Designing a minibinder against the lipoprotein GfcB

The target is the group 4 capsule polysaccharide lipoprotein GfcB (YjbF) from Asticcacaulis: MGLKAGRLIVGVLALAACSRQPEHEELGPGAVAERAISDAAMSAGVSENNILNCTVPVSKGLSAKAITDIYRGQARINVIRGLEGEVSRTVVLYPKMPQRRGEVWFWDAAMTQVSDLSLASTATDWVGPGGVRLGATLKDVEAANGRPFVLMGFGWEAGGTVVDFRGGKLAHLDGCALKLRFGVPDKAALPEALRGDHPLRSDDKAFAGAAPVVSELRLTWPQEQ

The starting minibinder is: GKEKLVEKLAKQFRKNAPYFAEVAFYRFVRRVKKYFGGIDAEILRLMRKMLSPESRQYLRRYR

Predicted complex (target, then binder):
């Protein structure tokens, strides 16, 4: 009957907490999402809530130690070895859950200042700012932004990178920046007008023949001075 | 040598970075790949040497 264990997990559809300000602090265990049940509070089981923003699942100022203390077995220090033998350390969130896996990077070697959270390409459970998630269409992102945006043409190193939300809602997050890249499922069918090192409006009619989707989603925090 | 060429390419990157920092970085990468046929450990070290801490974040893909 542990909330954490059998019961809640089986009943996870039950939903919704009113700590409207998203549990501003998050916690550890879990509960129901607040929807059907109430606008009531959530337990630490809500930390498995799929909301992604500038303070959840990580926020500016968290250290790797703080993250691993909060997430315990759902956070792991990861060591990455580069081509030149350089070693980088990250925190991997949800390392055994592909649909929630993310990687936290830091500005500093001591891992005390978060620089970005990068979703694994499989992490489709996360719902980001404005409802944007991996697999979102151009129209989905336009709706979240409240206006068309600008992305780079495809088929090169920056292909599909969003470069300008044009002052829309997604340009003005509270404390971090949303970074998106679009990909196309079938690059061989991509119209020539959509290729190359040039900007495209998200509402360009050339997209009628293509279905790009968000393939990369990151949140970034500026380095403090 | 290699260092002077990488430095020249990095200077071009810095010139463009105020507008499209991420895109300017990928243009820098494209040019490095064109001149050297790829990015090996020596080239990566040179690129890192000539980038600001903020711009070094983009090199993560080349580890």
């Amino acid at each position: 009957m542990g909330l954490k264990a059998g019961r809640l997990i089986v009943g996870v559809l039950a939903l919704a907490a009113c700590s409207r300000q998203p549990e501003h602090e998050e916690l550890g265990p879990g509960a129901v999402a607040e929807r059907a049940i109430s606008d009531a509070a959530m337990s630490a089981g809500v930390s498995e809530n799929n909301i992604l923003n500038c303070t959840v699942p990580v926020s500016k100022g968290l250290s790797a130690k703080a993250i691993t203390d909060i997430y315990r077995g759902q956070a792991r220090i990861n060591v990455i070895r580069g081509l030149e033998g350089e070693v980088s350390r990250t925190v991997v969130l949800y390392p055994k859950m592909p649909q929630r896996r993310g990687e936290v990077w830091f500005w500093d070697a001591a891992m005390t200042q978060v620089s970005d959270l990068s979703l694994a390409s499989t992490a489709t459970d996360w719902v980001g700012p404005g409802g944007v998630r991996l697999g979102a269409t151009l129209k989905d992102v336009e709706a979240a932004n409240g206006r068309p945006f600008v992305l780079m043409g495809f088929g090169w190193e920056a292909g599909g990178t969003v470069v300008d939300f044009r002052g829309g809602k997604l340009a003005h997050l509270d404390g971090c920046a949303l970074k998106l890249r679009f990909g196309v499922p079938d690059k061989a069918a991509l119209p020539e007008a959509l290729r190359g090192d040039h900007p495209l409006r998200s509402d360009d009619k050339a997209f009628a023949g293509a279905a790009p989707v968000v393939s990369e989603l990151r949140l970034t925090w500026p380095q403090e001075q | 040598g290699k260092e002077k060429l990488v430095e020249k390419l990095a200077k071009q990157f810095r010139k463009n970075a105020p507008y499209f920092a991420e895109v300017a970085f990928y243009r820098f990468v494209r040019r490095v790949k064109k001149y050297f046929g790829g990015i090996d450990a020596e080239i990566l070290r040179l690129m890192r040497k000539m980038l600001s801490p903020e711009s070094r974040q983009y090199l993560r893909r080349y580890r």

Nothing here was measured: all structures and all effects on binding are a model's predictions.

What does p.Val29Phe do in the binder's second helix? Prediction: a gain. Valine only grazes the target's Glu157, whereas phenylalanine reaches the target's Leu83, plausibly burying more hydrophobic surface. The binder also repositions, so the benefit may not be purely local. This design becomes the incumbent.

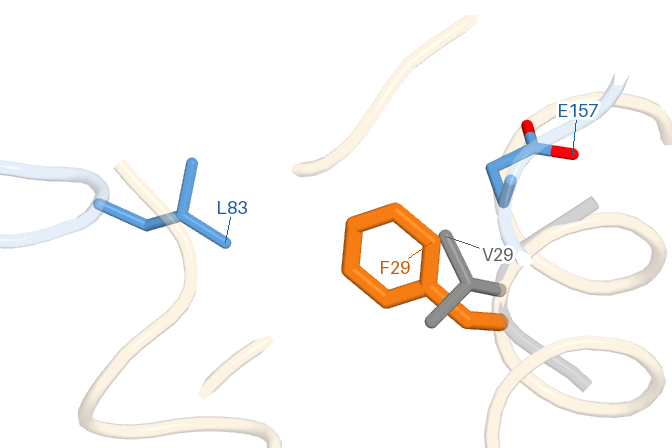
The p.Val29Phe site beside Leu83 and Glu157, with the old side chain gray, the new one orange and target residues blue. Dashes in these pictures mark polar contacts in a single prediction; the text goes by what most predictions agree on, which may be fewer bonds.

How does p.Arg27Ile + p.Arg60Tyr compare? Prediction: a large loss, and the incumbent stays. In the second helix, Arg27 lies against the target's Trp156 and forms a salt bridge with Asp197; in the fourth, Arg60 meets the target's Trp105 and hydrogen-bonds to Ser88 and the Phe106 backbone. The variant cannot be placed reliably, and either replacement could be responsible.

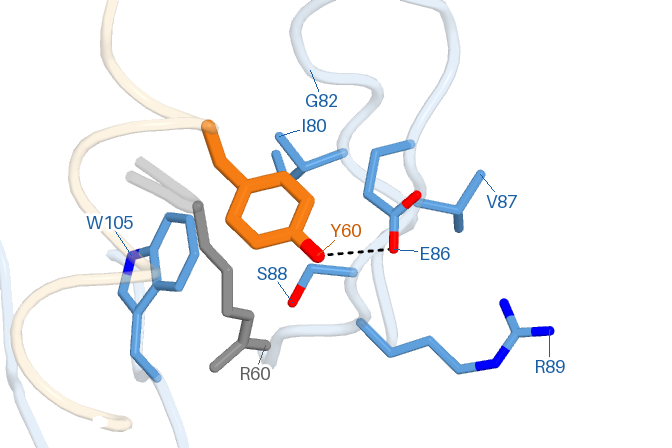
The p.Arg60Tyr replacement near target Glu86, Ser88 and Trp105.

What about p.Arg63Leu, at the binder's C-terminus? Prediction: the effect is negative, so arginine remains. Leucine scarcely reaches the target's Ile80, on which arginine rests. The binder also moves, separating its Phe29 from the target's Leu83, which may contribute.

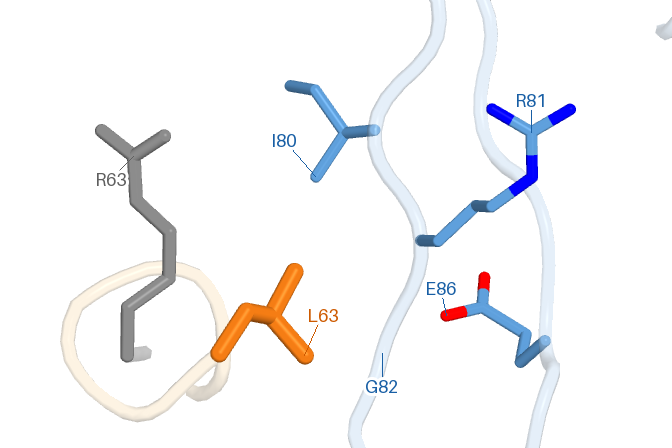
The p.Arg63Leu replacement near target Ile80 and Gly82.

What follows from p.Phe20Asn + p.Arg48Lys + p.Ser55Gly? Prediction: a gain, and all are carried forward. Asn20, in a loop, still touches the target's Val163; Lys48, in the third helix, preserves the salt bridge to the target's Glu86; position 55 makes no lasting contact either way. These contacts neither explain the gain nor single out a replacement.

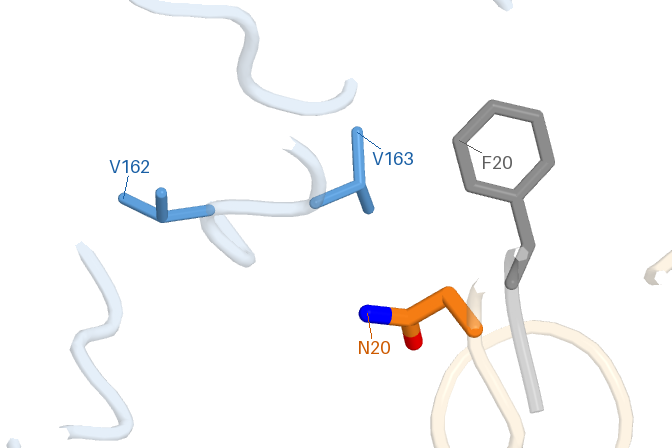
The p.Phe20Asn replacement beside target Val162 and Val163.

And p.Arg60Trp on its own? Prediction: this design is less likely to bind than the incumbent, by the model. Tryptophan lies against the target's Glu86, giving up arginine's contacts with Ser88, Trp105 and Phe106. The site seems to suit a long, flexible hydrogen-bond donor better than a rigid ring.

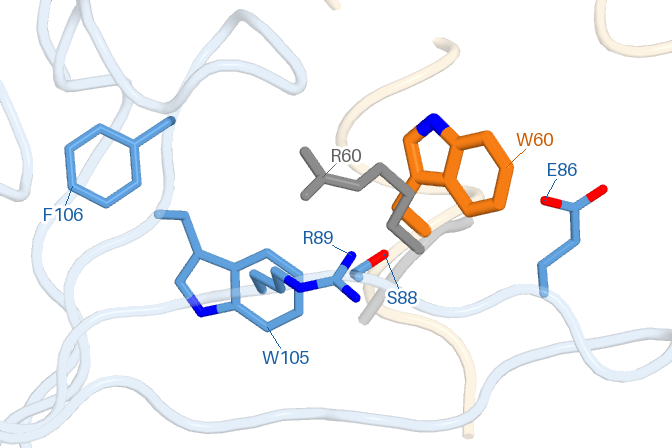
The p.Arg60Trp replacement near target Glu86, Ser88, Trp105 and Phe106.

Does p.Glu54Leu, in the fourth helix, make a difference? Prediction: essentially no change, and the incumbent holds. Leucine settles against the target's Trp107, which glutamate only brushes. An added hydrophobic contact is not automatically an advantage.

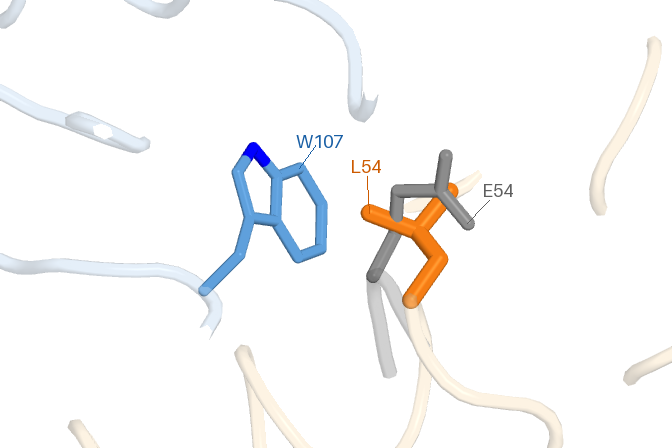
The p.Glu54Leu replacement beside target Trp107.

How does p.Arg63Pro fare? Prediction: the effect is neutral, and proline is not adopted. It leaves the target's Ile80 and just skims Leu83. Elsewhere, the binder's Tyr58 finds the target's Arg218, while its Arg30 and Lys33 lose contacts with Glu157. Losing Ile80 is thus tolerable here, and probably cannot alone explain the leucine result.

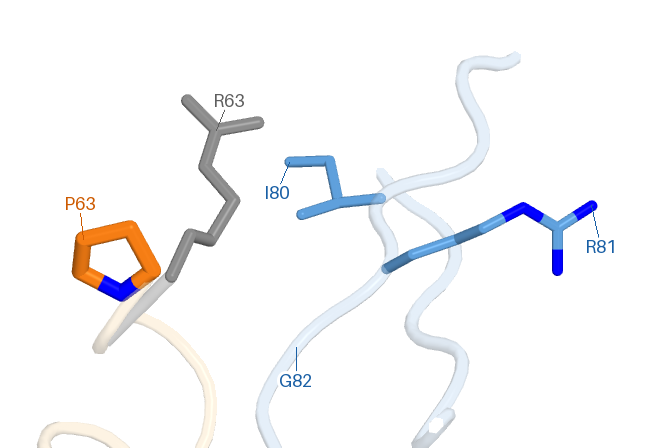
The p.Arg63Pro replacement near target Ile80, Arg81 and Gly82.

What happens next door, with p.Tyr62Leu? Prediction: the effect is positive, giving a new incumbent. Both side chains contact the target's Leu83, but with leucine present, the binder's Phe29 moves from Leu83 to Glu157. Perhaps the smaller aliphatic group fits this hydrophobic spot more comfortably.

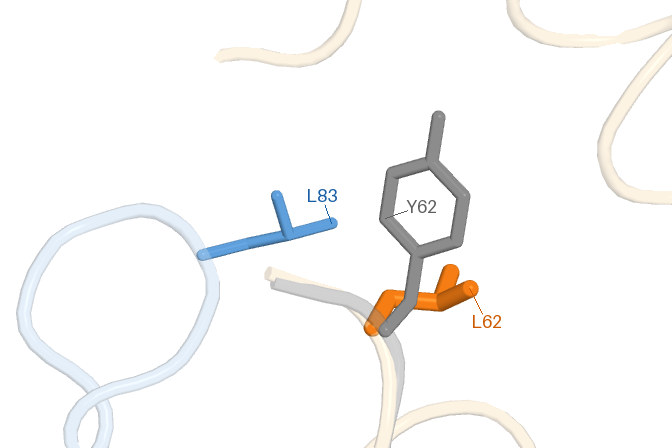
The p.Tyr62Leu replacement beside target Leu83.

What comes of p.Glu22Pro + p.Lys33Gln + p.Lys48Tyr? Prediction: a large loss, so none is kept. Each removes a charge pairing with the target: Glu22 with Arg181 and Arg218, Lys33 with Glu157, and Lys48 with Glu86. Tyrosine's new hydrogen bonds to Ser88 and the Val87 backbone apparently fail to compensate, and proline may also disturb the second helix. The blame cannot be apportioned.

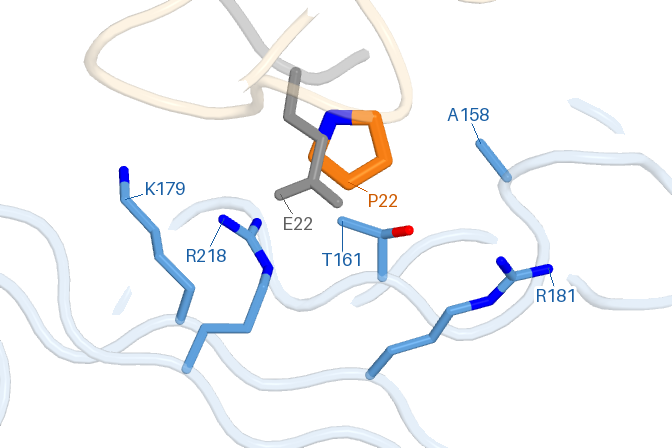
The p.Glu22Pro replacement near target Thr161, Arg181 and Arg218.

What if the first replacement is reversed, with p.Phe29Val? Prediction: no appreciable change, and phenylalanine stays. Valine loses touch with the target's Glu157, as does the binder's Lys33. Phenylalanine's earlier advantage may have faded because it no longer lies on Leu83 in this incumbent; a residue's value can depend on its surroundings.

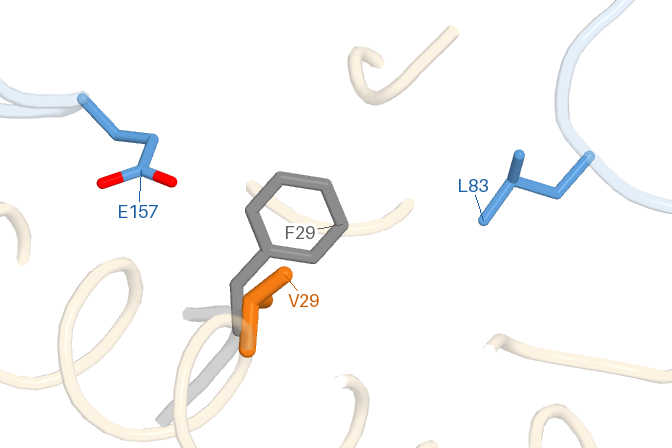
The p.Phe29Val replacement near target Leu83 and Glu157.

What is the effect of p.Glu22Ile alone? Prediction: strongly negative, so glutamate is retained. Isoleucine cannot form salt bridges with the target's Arg181 and Arg218, it hardly meets Thr161, and the binder slips into a different position. This isolated replacement suggests that the basic patch needs an acidic partner.

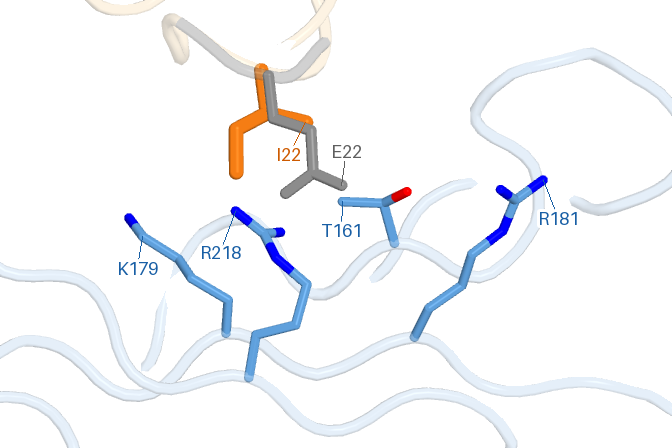
The p.Glu22Ile replacement near target Thr161, Lys179, Arg181 and Arg218.

Where does p.Leu62Phe lead? Prediction: a loss, leaving leucine in place. Phenylalanine still contacts the target's Leu83, but the binder's Phe29 swings back there from Glu157, and the Lys33 salt bridge to Glu157 disappears. Tyrosine also trailed leucine, so an aromatic ring may be too bulky here.

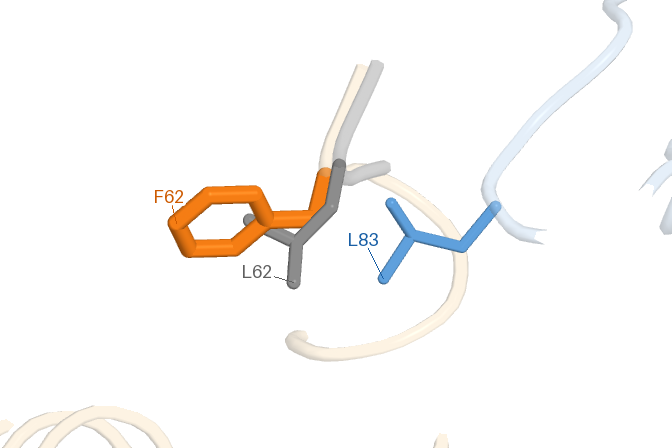
The p.Leu62Phe replacement beside target Leu83.

How about p.Arg27Phe + p.Arg61Asn? Prediction: the design is much less likely to bind, by the model, and is dropped. Arg27 contacts the target's Trp156 and Asp197, while Arg61, in the fourth helix, contacts Trp105 and Asp116. Without them, no dependable binding arrangement emerges. Lost salt bridges to the aspartates are a plausible cause, though neither replacement is tested alone.

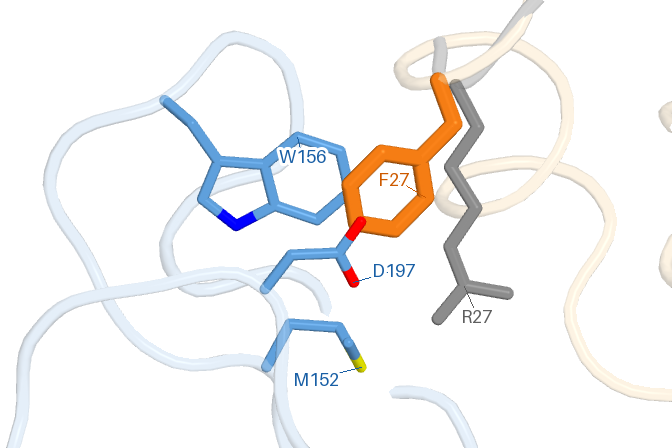
The p.Arg27Phe variant laid onto the earlier design's pose, near target Met152, Trp156 and Asp197.

What does p.Val23Met + p.Leu62Asn bring? Prediction: a large loss, and the incumbent stands. In the second helix, methionine keeps valine's contacts with the target's Met152 and Trp156 and trades Thr161 for Ala158 and Val163. Polar Asn62 lets go of the target's Leu83. That lost hydrophobic contact is a reasonable suspect, but crowding by methionine is not excluded.

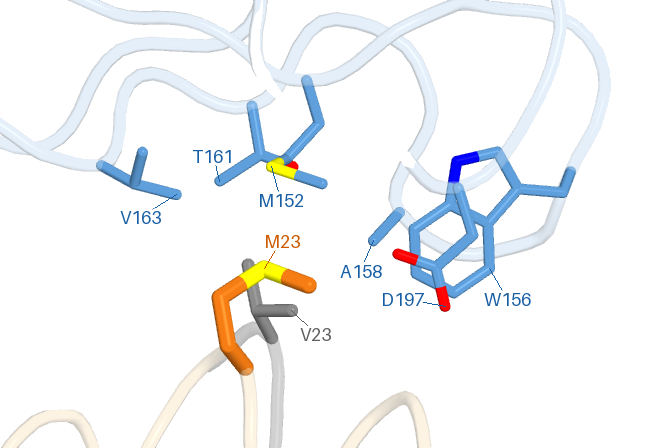
The p.Val23Met replacement among target Met152, Trp156, Ala158 and Val163.

How does the model judge p.Glu22Asp + p.Arg30Asn + p.Arg63Phe? Prediction: the effect is strongly negative, and all are discarded. The shorter Asp22 pairs with the target's Arg218 but misses Arg181. Asn30 hydrogen-bonds to the target's Glu157, surrendering arginine's hold on Trp156 and Asp197. Phe63 takes up the target's Leu83 as the binder's Leu62 leaves it. Any of these could contribute.

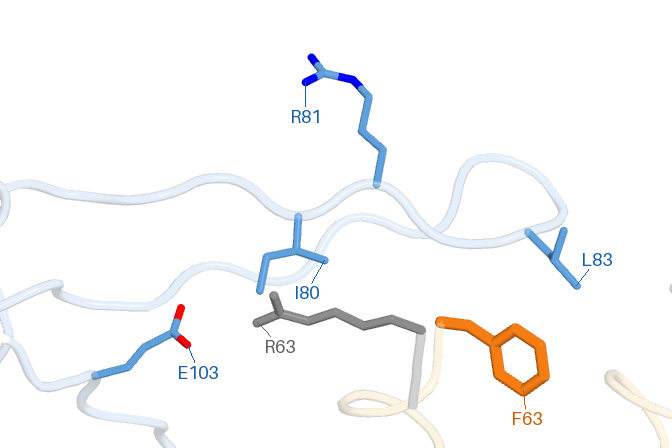
The p.Arg63Phe replacement near target Ile80, Arg81 and Leu83.

And p.Glu22Asn + p.Val23Ile? Prediction: a large loss, with the incumbent unchanged. Neutral Asn22 forfeits the salt bridges to the target's Arg181 and Arg218, while Ile23 gains the target's Val163 but loses Trp156. The result fits a need for glutamate at 22, although Ile23 may share responsibility.

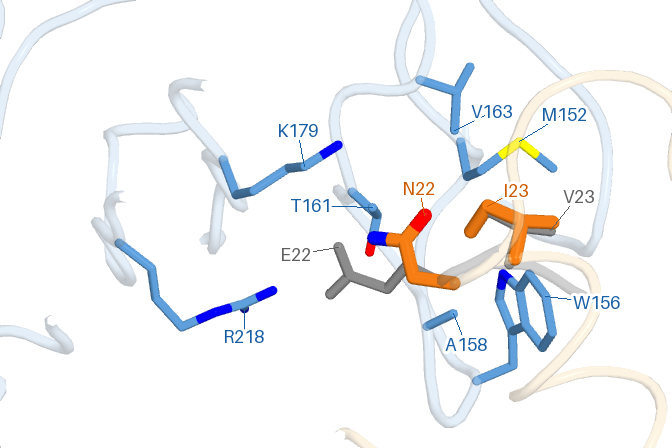
The p.Glu22Asn + p.Val23Ile replacements near target Met152, Trp156, Thr161 and Arg218.

What results from p.Asn20Gly + p.Gln57Arg? Prediction: a gain, and both are kept. In the fourth helix, glutamine touches the target's Trp107 and hydrogen-bonds to Ser115 and the Phe106 backbone. Arginine keeps Trp107, reaches Thr220, bonds to the Ser115 and Trp221 backbones and forms a salt bridge with Asp116. Gly20 releases the target's Val163, while the binder's Tyr19 comes to lie on Met152, Val163 and Pro199. Either rearrangement could supply the benefit.

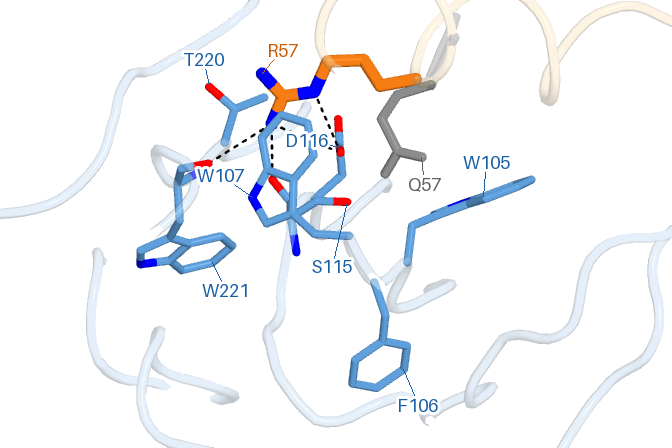
The p.Gln57Arg replacement near target Trp107, Ser115, Asp116, Thr220 and Trp221.

This last incumbent is the best design overall, with a confidently modelled interface and a large predicted gain over the start. It carries p.Phe20Gly + p.Val29Phe + p.Arg48Lys + p.Ser55Gly + p.Gln57Arg + p.Tyr62Leu.

Its sequence is: GKEKLVEKLAKQFRKNAPYGAEVAFYRFFRRVKKYFGGIDAEILRLMKKMLSPEGRRYLRRLR

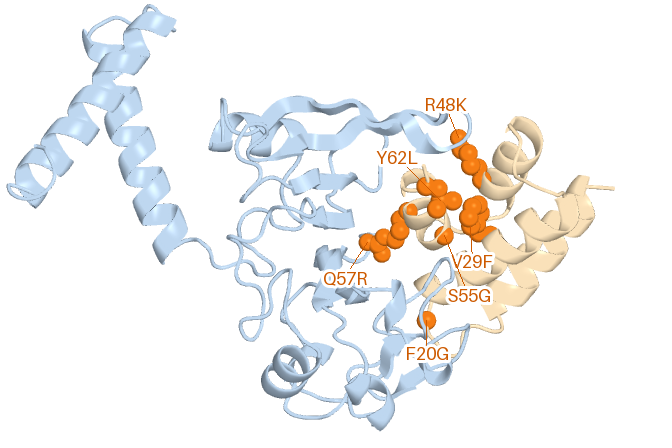
The final complex, with the target pale blue, the binder pale orange and side chains that differ from the start as orange spheres.

So what does this target want? Along the binder's second helix, the predictions favor glutamate at 22 facing the target's Arg218, the clearest single requirement. They also favor valine at 23 against Met152 and Trp156, and arginines at 27 and 30 spanning Trp156 and Asp197, though that evidence comes from combined replacements. In the preceding loop, Tyr19 covers the target's Met152, Val163 and Pro199 when glycine follows it.

Farther along the binder, the favored pattern is a positive side chain at 48 for the target's Glu86, arginines at 57, 60 and 61 around Trp105, Trp107 and Asp116, and a compact hydrophobic leucine at 62 for Leu83. Binder positions 29 and 54 appear more forgiving. The predictions argue against removing the charge at 22, putting aromatic rings at 60 or 62, placing leucine at 63, and stripping several salt bridges at once.